# Designing a minibinder against the acetyltransferase YpeA

This site on the bacterial acetyltransferase YpeA poses a problem of mixed chemistry. Acidic side chains lie beside exposed hydrophobic ones and a loop bearing positive charges, so a binder must cover nonpolar surface while accommodating charges of both signs.

Target sequence: MEKKVDIQYRMAELTDLEEITALVRQAALEMSCRGIDQWDELYPIREDFEQDIRRGQMTVGTLAGRAAVIYTINGACDPEYEGAAWKYPDKSCCILHRLCVNPLFQNRGIARQTMEHLERENAAKGVEAIRLDVFSRNPSALKLYRNCGFEKVGTVRWRKGLFYLMEKYLTNQ

The starting binder, a helical protein of 63 residues: MMTIEERLEKLLEIIKEESRILRRMVYKRPADPTKEEWERIRKYEREIEILEEYLERIREENQ

Here is the predicted structure of the unmutated complex.
């Protein structure tokens, strides 16, 4: 229970693209089987991951030589972010996108460990807040972000339904 | 001067980016894609598939 998984984080490369695409497709299928139709044929797609990789914005965490988790961090946010009641509007921030754990490695605390990693890494770079959006009907993701200290500061309605906008202030911890 | 392979690679990059933008736009609004938007999405899919096949053939012939 307290053993951390030995994940090696690095920048994703184009040679990872096929594995990453397959990983996300499997995760989307498993979410859909649970009634969580957040991701589908429109988004996210291979070209989204390819763009993230080419821009140097996607991280992959590997375990036993396989991709176990991915995420993208950048400064890109959708226009609806402008209307949120951000608690830290004057702080430097980054946006977390497309956090996804490989279904083969589920239930090992990888998502939580990955959040701790990315928070420390970005705090070390001087980032003061992390923002994200999360599908209101994805209970596992909501639980993860609340347990990591994220707070809901707004909502947006997109094609799949209601999404919450969440923010966490990064302190020296 | 750009080779045919290089020209096709640039065209593919442009089409992929246009497809990605359209898909993201229709996903990030409170409505389903219209019939016309679905037709554009499927057209991009076909164009990408055709160009990728062409590039694969050219690369195999050159290698």
């Amino acid at each position: 229970m307290e053993k951390k998984v030995d994940i090696q984080y690095r920048m994703a490369e184009l040679t990872d693209l096929e594995e990453i695409t397959a990983l996300v497709r499997q995760a989307a299928l498993e979410m859909s089987c649970r009634g969580i139709d957040q991701w589908d044929e429109l988004y996210p797609i291979r070209e989204d991951f390819e763009q993230d990789i080419r821009r140097g914005q996607m991280t992959v965490g590997t375990l036993a030589g396989r991709a176990a988790v991915i995420y993208t961090i950048n400064g890109a946010c959708d226009p609806e972010y402008e209307g949120a009641a951000w608690k830290y509007p004057d702080k430097s921030c980054c946006i977390l996108h497309r956090l996804c754990v490989n279904p083969l490695f589920q239930n090992r605390g990888i998502a939580r460990q990955t959040m701790e990693h990315l928070e420390r890494e970005n705090a070390a770079k001087g980032v003061e807040a992390i923002r994200l959006d999360v599908f209101s009907r994805n209970p596992s993701a909501l639980k993860l972000y609340r347990n990591c200290g994220f707070e809901k500061v707004g909502t947006v309605r997109w094609r799949k339904g209601l999404f919450y906008l969440m923010e966490k202030y990064l302190t020296n911890q | 001067m750009m080779t045919i392979e290089e020209r096709l690679e640039k065209l593919l990059e442009i089409i992929k980016e246009e497809s990605r933008i359209l898909r993201r736009m229709v996903y990030k609004r409170p409505a389903d894609p219209t019939k016309e938007e679905w037709e554009r999405i499927r057209k991009y899919e076909r164009e990408i598939e055709i160009l990728e096949e062409y590039l694969e053939r050219i690369r195999e012939e050159n290698q």

All structures and effects on binding described here come from a model, with no experimental measurement. Each variant is made from the best design so far, the baseline, and compared with it. Substitutions are always in the binder, and target residues are identified as such.

1. K16R with R20Y gives a far poorer predicted binder. In the baseline, these first-helix residues form salt bridges, K16 with target E50 and R20 with target D48. The model cannot place the variant reliably. Removing a positive charge from this acidic patch may be responsible, but the substitutions are not tested separately.

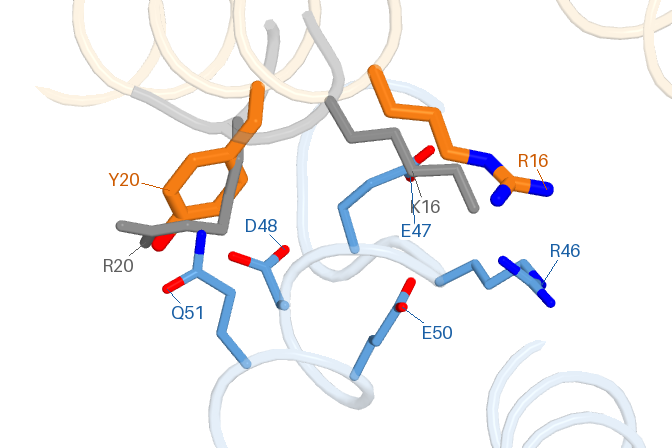
R20Y and K16R near target E47, D48, E50 and Q51, with old side chains gray, new ones orange and target residues blue. Dashes in these pictures mark polar contacts in a single prediction; the discussion ignores those that don't recur across predictions.

2. V26L makes a better predicted binder and becomes the baseline. Valine, late in the first helix, rests against target L42, whereas leucine only grazes target L42 and R159. Binder Y27 gains contact with target L42, while K16 loses its salt bridge. The benefit may therefore be indirect, arising from how the neighboring tyrosine settles.

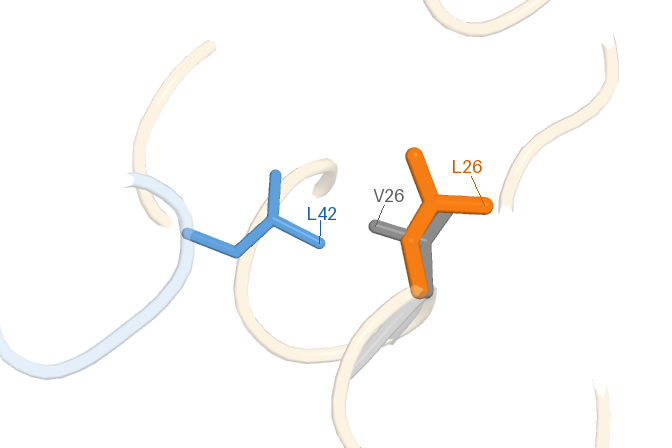
V26L beside target L42.

3. With R20A and R42K, the design is less likely to bind, by the model. Alanine gives up the salt bridge to target D48 and a hydrogen bond to target Q51. On the second helix, lysine keeps the charge of R42 but loses its pairing with target E41. Either loss could contribute.

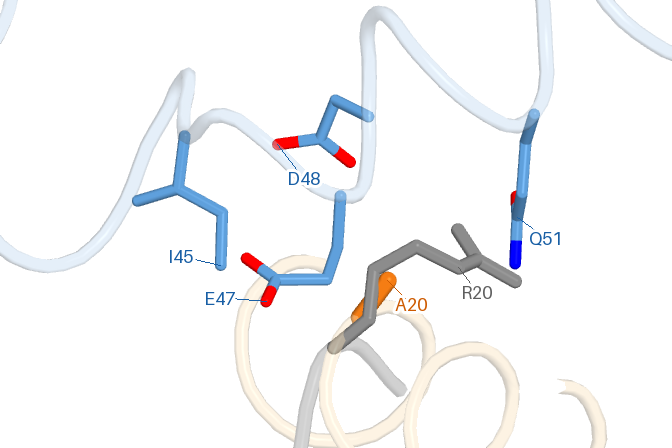
R20A with target I45, E47, D48 and Q51.

4. R23F, Y27H and K28V together yield a much poorer predicted binder, with no dependable bound arrangement. In the baseline's first helix, R23 and Y27 hydrogen-bond to the target backbone at E41 and Q38, respectively, and K28 pairs with target D78. So much polar chemistry changes at once that no single substitution can be blamed.

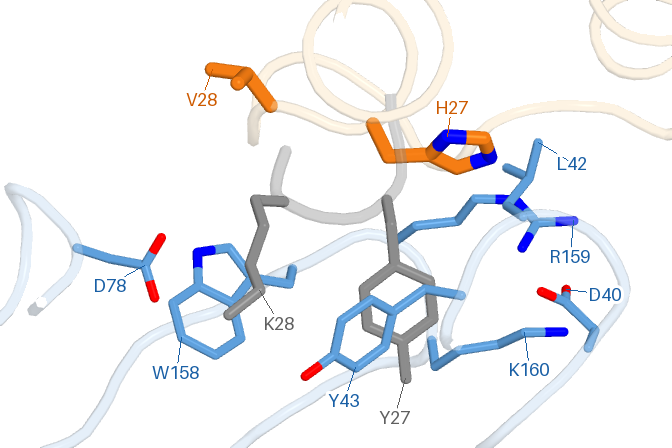
Y27H and K28V, overlaid on the earlier design's pose, near target L42, Y43, D78, W158 and R159.

5. R20N alone makes binding far less likely, by the model. Asparagine still hydrogen-bonds to target D48, but the salt bridge disappears, along with contacts to target I45, E47 and Q51. Arginine's reach and charge both appear useful here, although the contacts do not explain why this variant suffers more than the one containing alanine.

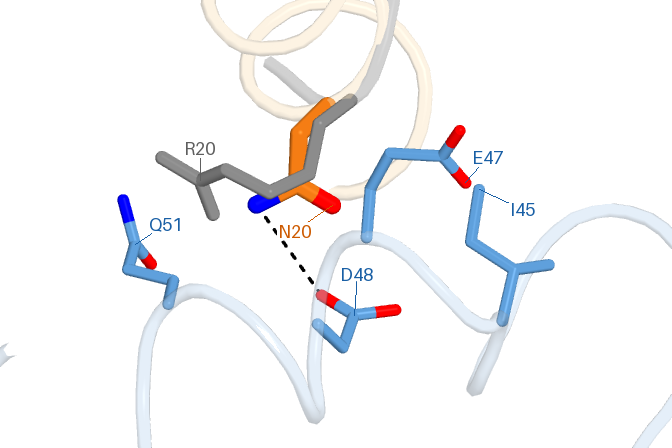
R20N among target I45, E47, D48 and Q51.

6. The charge reversal R42E produces a poorer predicted binder. The salt bridge from the second helix to target E41 is lost, and glutamate finds no lasting partner. An acid is presumably ill suited to a position facing another acid.

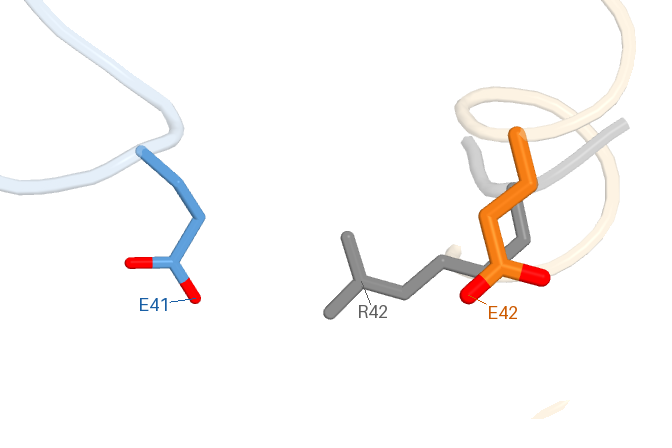
R42E and target E41.

7. P30Q and D32E, both in the loop between the helices, lower the modelled likelihood of binding. Glutamine touches target R157 as proline did, and glutamate preserves the salt bridge to target R159. However, binder P33 loses contact with target L42 and R159, suggesting an unfavorable shift in the loop.

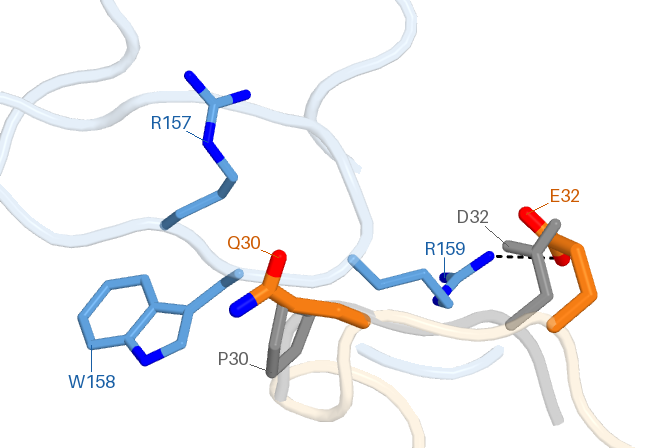
P30Q and D32E alongside target R157, W158 and R159.

8. Combining R23M with R29V gives a far poorer predicted binder. Methionine retains contact with target L42 and I45 but cannot donate arginine's hydrogen bond to the target E41 backbone. In the loop, valine preserves the main-chain bond to target R159. The missing hydrogen bond may matter, though a cost from valine cannot be excluded.

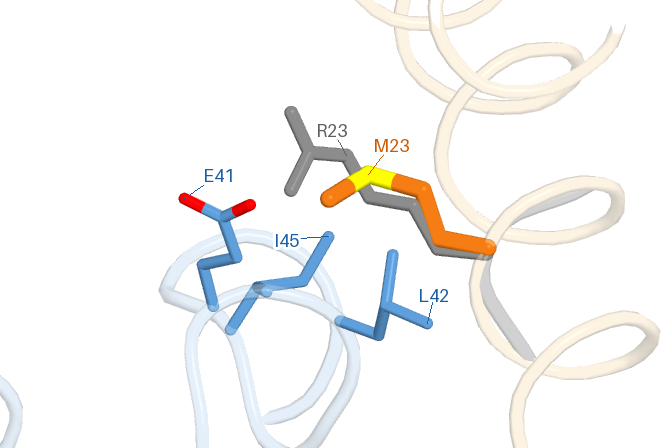
R23M near target E41, L42 and I45.

9. The variant carrying R20W and R42Q is a poorer predicted binder. Tryptophan lies against target E47 and Q51 and hydrogen-bonds to target D48, while glutamine disengages from target E41. Both positions lose salt bridges, for which the large ring apparently does not compensate.

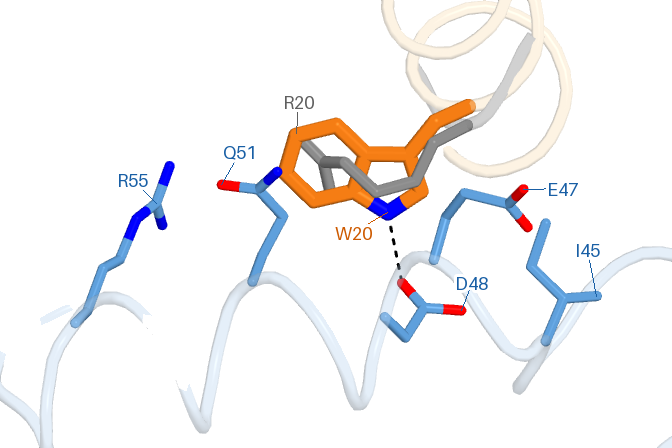
R20W with target I45, E47, D48, Q51 and R55.

10. L26E plus I41K leaves the design much less likely to bind, by the model, and no reliable complex emerges. The original side chains, one on each helix, lightly touch target L42. Charges may be poorly tolerated around that leucine, or may disturb the binder's own packing.

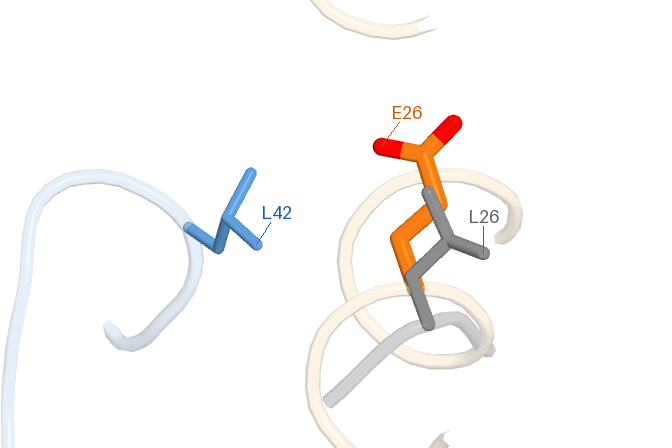
L26E next to target L42.

11. R24Y with D32E gives a better predicted binder, and both are carried forward. In the first helix, R24 pairs with target D48 but sits near the positive target R98. Tyrosine removes that repulsion, lies against target Y43 and hydrogen-bonds to target D78. Binder E32 keeps the salt bridge to target R159 and adds packing. Tyrosine seems the likelier contributor, but it is not tested alone.

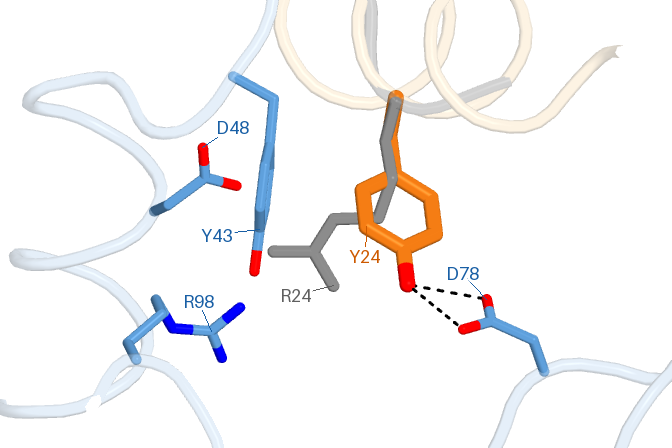
R24Y amid target Y43, D48, D78 and R98.

12. E53A leaves predicted binding essentially unchanged, so the baseline stands. Neither side chain at this second-helix position makes a persistent contact with the target, which probably explains the indifference.

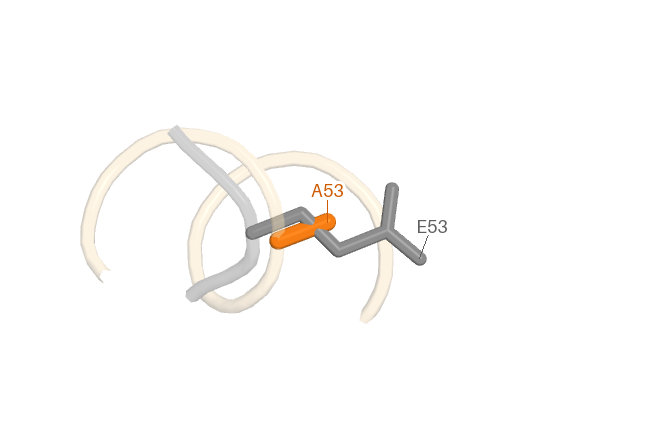
E53A, with no target residue near enough to draw.

13. L26F is about as likely to bind as the baseline, by the model, and is not adopted. Like leucine, phenylalanine only brushes target L42 and R159, so the larger side chain appears to find little extra surface to cover.

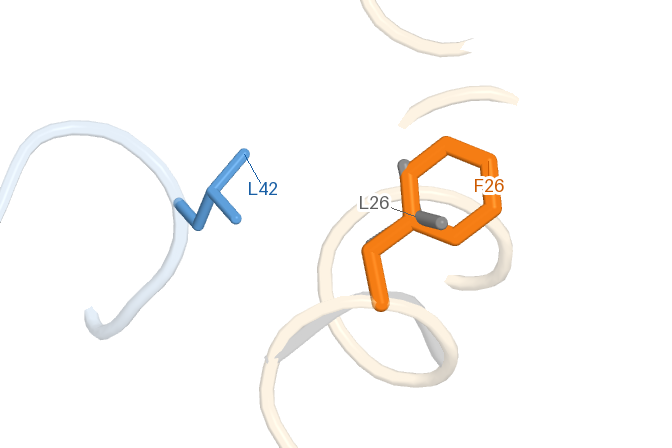
L26F beside target L42.

14. R23K, Y24R and P30Q make a far poorer predicted binder. Lysine lacks the hydrogen bond to the target E41 backbone. Arginine at 24 pairs with target D78 but again approaches target R98, while glutamine maintains contact with target R157. Renewed repulsion is one plausible cost among these combined changes.

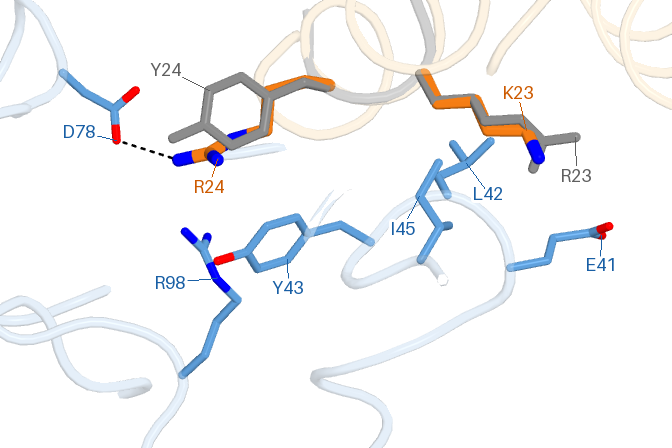
Y24R and R23K with target E41, L42, Y43, I45, D78 and R98.

15. With E17N, K28Y and E32Q, modelled binding becomes much less likely. The shorter asparagine loses the first helix's hydrogen bond from position 17 to target Q51, and positions 28 and 32 lose salt bridges to target D78 and R159. Tyrosine contacts and hydrogen-bonds to target Y43 and W158, apparently without repaying those losses.

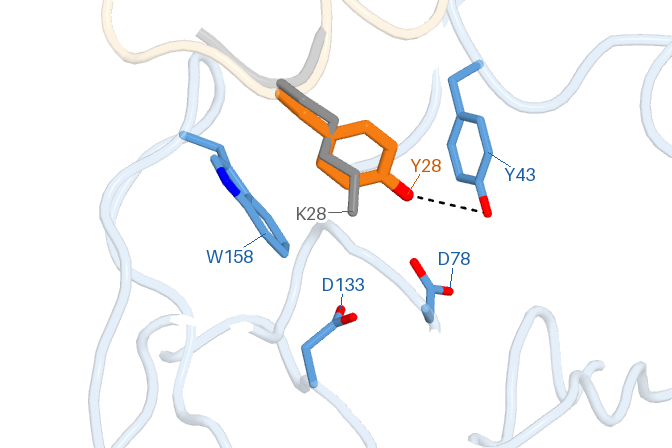
K28Y near target Y43, D78, D133 and W158.

16. R23V on its own is a poorer predicted binder. Valine still meets target L42 and I45 but cannot hydrogen-bond to the target E41 backbone. That loss may contribute, as may the low helix preference of a β-branched side chain.

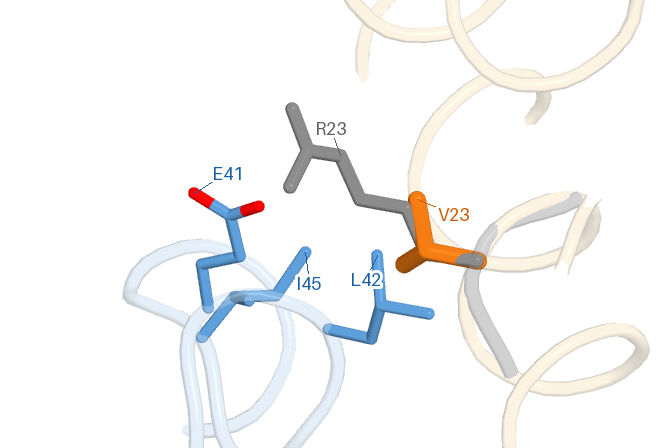
R23V facing target E41, L42 and I45.

17. S19K, R23A and A31E together make a better predicted binder, which becomes the baseline. Where serine had no stable partner, lysine reaches from the first helix to form a salt bridge with target E47. Binder K16 also regains its pairing with target E50. Alanine keeps only the contact with target L42, and loop position 31 still just skims target R159. The added charge pairs plausibly outweigh what R23 supplied, although no substitution is isolated.

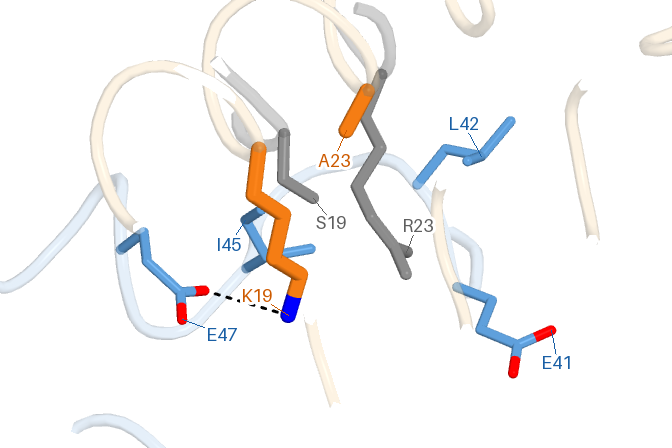
R23A and S19K with target E41, L42, I45 and E47.

18. A23K, Y24R and P30L reduce the likelihood of binding, by the model. Lysine restores the hydrogen bond to the target E41 backbone, and leucine contacts target R157 and W158. Arginine trades tyrosine's bond to target D78 for a salt bridge with target D48, again close to target R98. This exchange may cost more than the other contacts add.

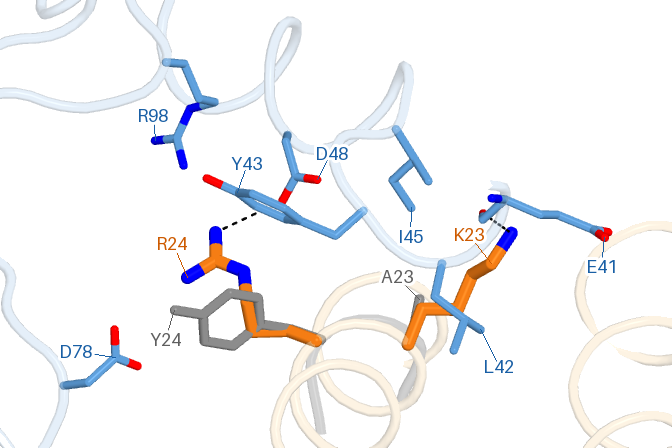
Y24R and A23K near target E41, Y43, D48, D78 and R98.

19. K16E, P30Y and W38N give a much poorer predicted binder. Glutamate loses the salt bridge to target E50 and brings negative charge near target E47. Asparagine on the second helix abandons tryptophan's contacts with target E41 and L42. Both changes look unfavorable, despite tyrosine's new contact with target R157.

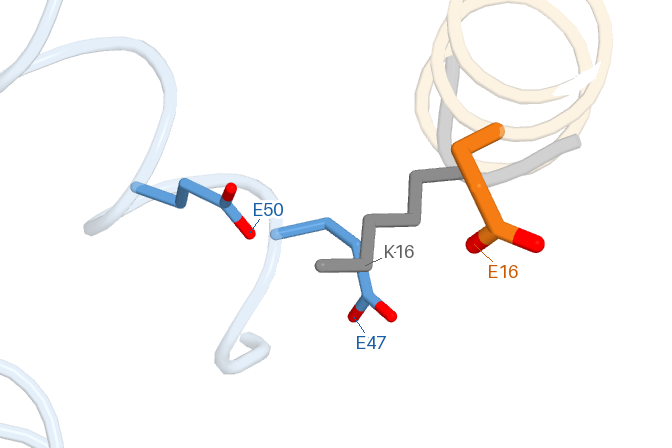
K16E opposite target E47 and E50.

The best design is variant 17, a far better predicted binder than the start. It carries S19K, R23A, R24Y, V26L, A31E and D32E.

Final sequence: MMTIEERLEKLLEIIKEEKRILAYMLYKRPEEPTKEEWERIRKYEREIEILEEYLERIREENQ

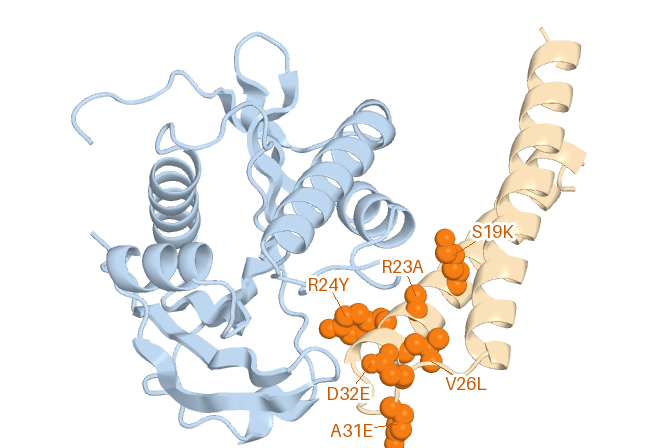
The final complex, with the target pale blue, the binder pale orange and side chains that differ from the start as orange spheres.

The predictions favor long, positive side chains facing the target's acids: binder K16, K19 and R20 along target E47, D48 and E50, K28 at target D78, and R42 at target E41. Single substitutions support R20 and R42 most directly. The preference is local, since the best design places an acid at 32 opposite target R159 and a neutral, hydrogen-bonding tyrosine at 24, where arginine would approach target R98.

Around target L42, the favored design gathers nonpolar and aromatic side chains: A23, Y27, W38, I41 and leucine at 26, where phenylalanine serves about equally well. The end of the first helix also makes backbone hydrogen bonds with target R159. The predictions argue against acids facing acids, charges at 26 and 41, and trading salt bridges for bulk alone. Every variant replacing P30 also fares worse, although that warning, like several others, rests on combined substitutions.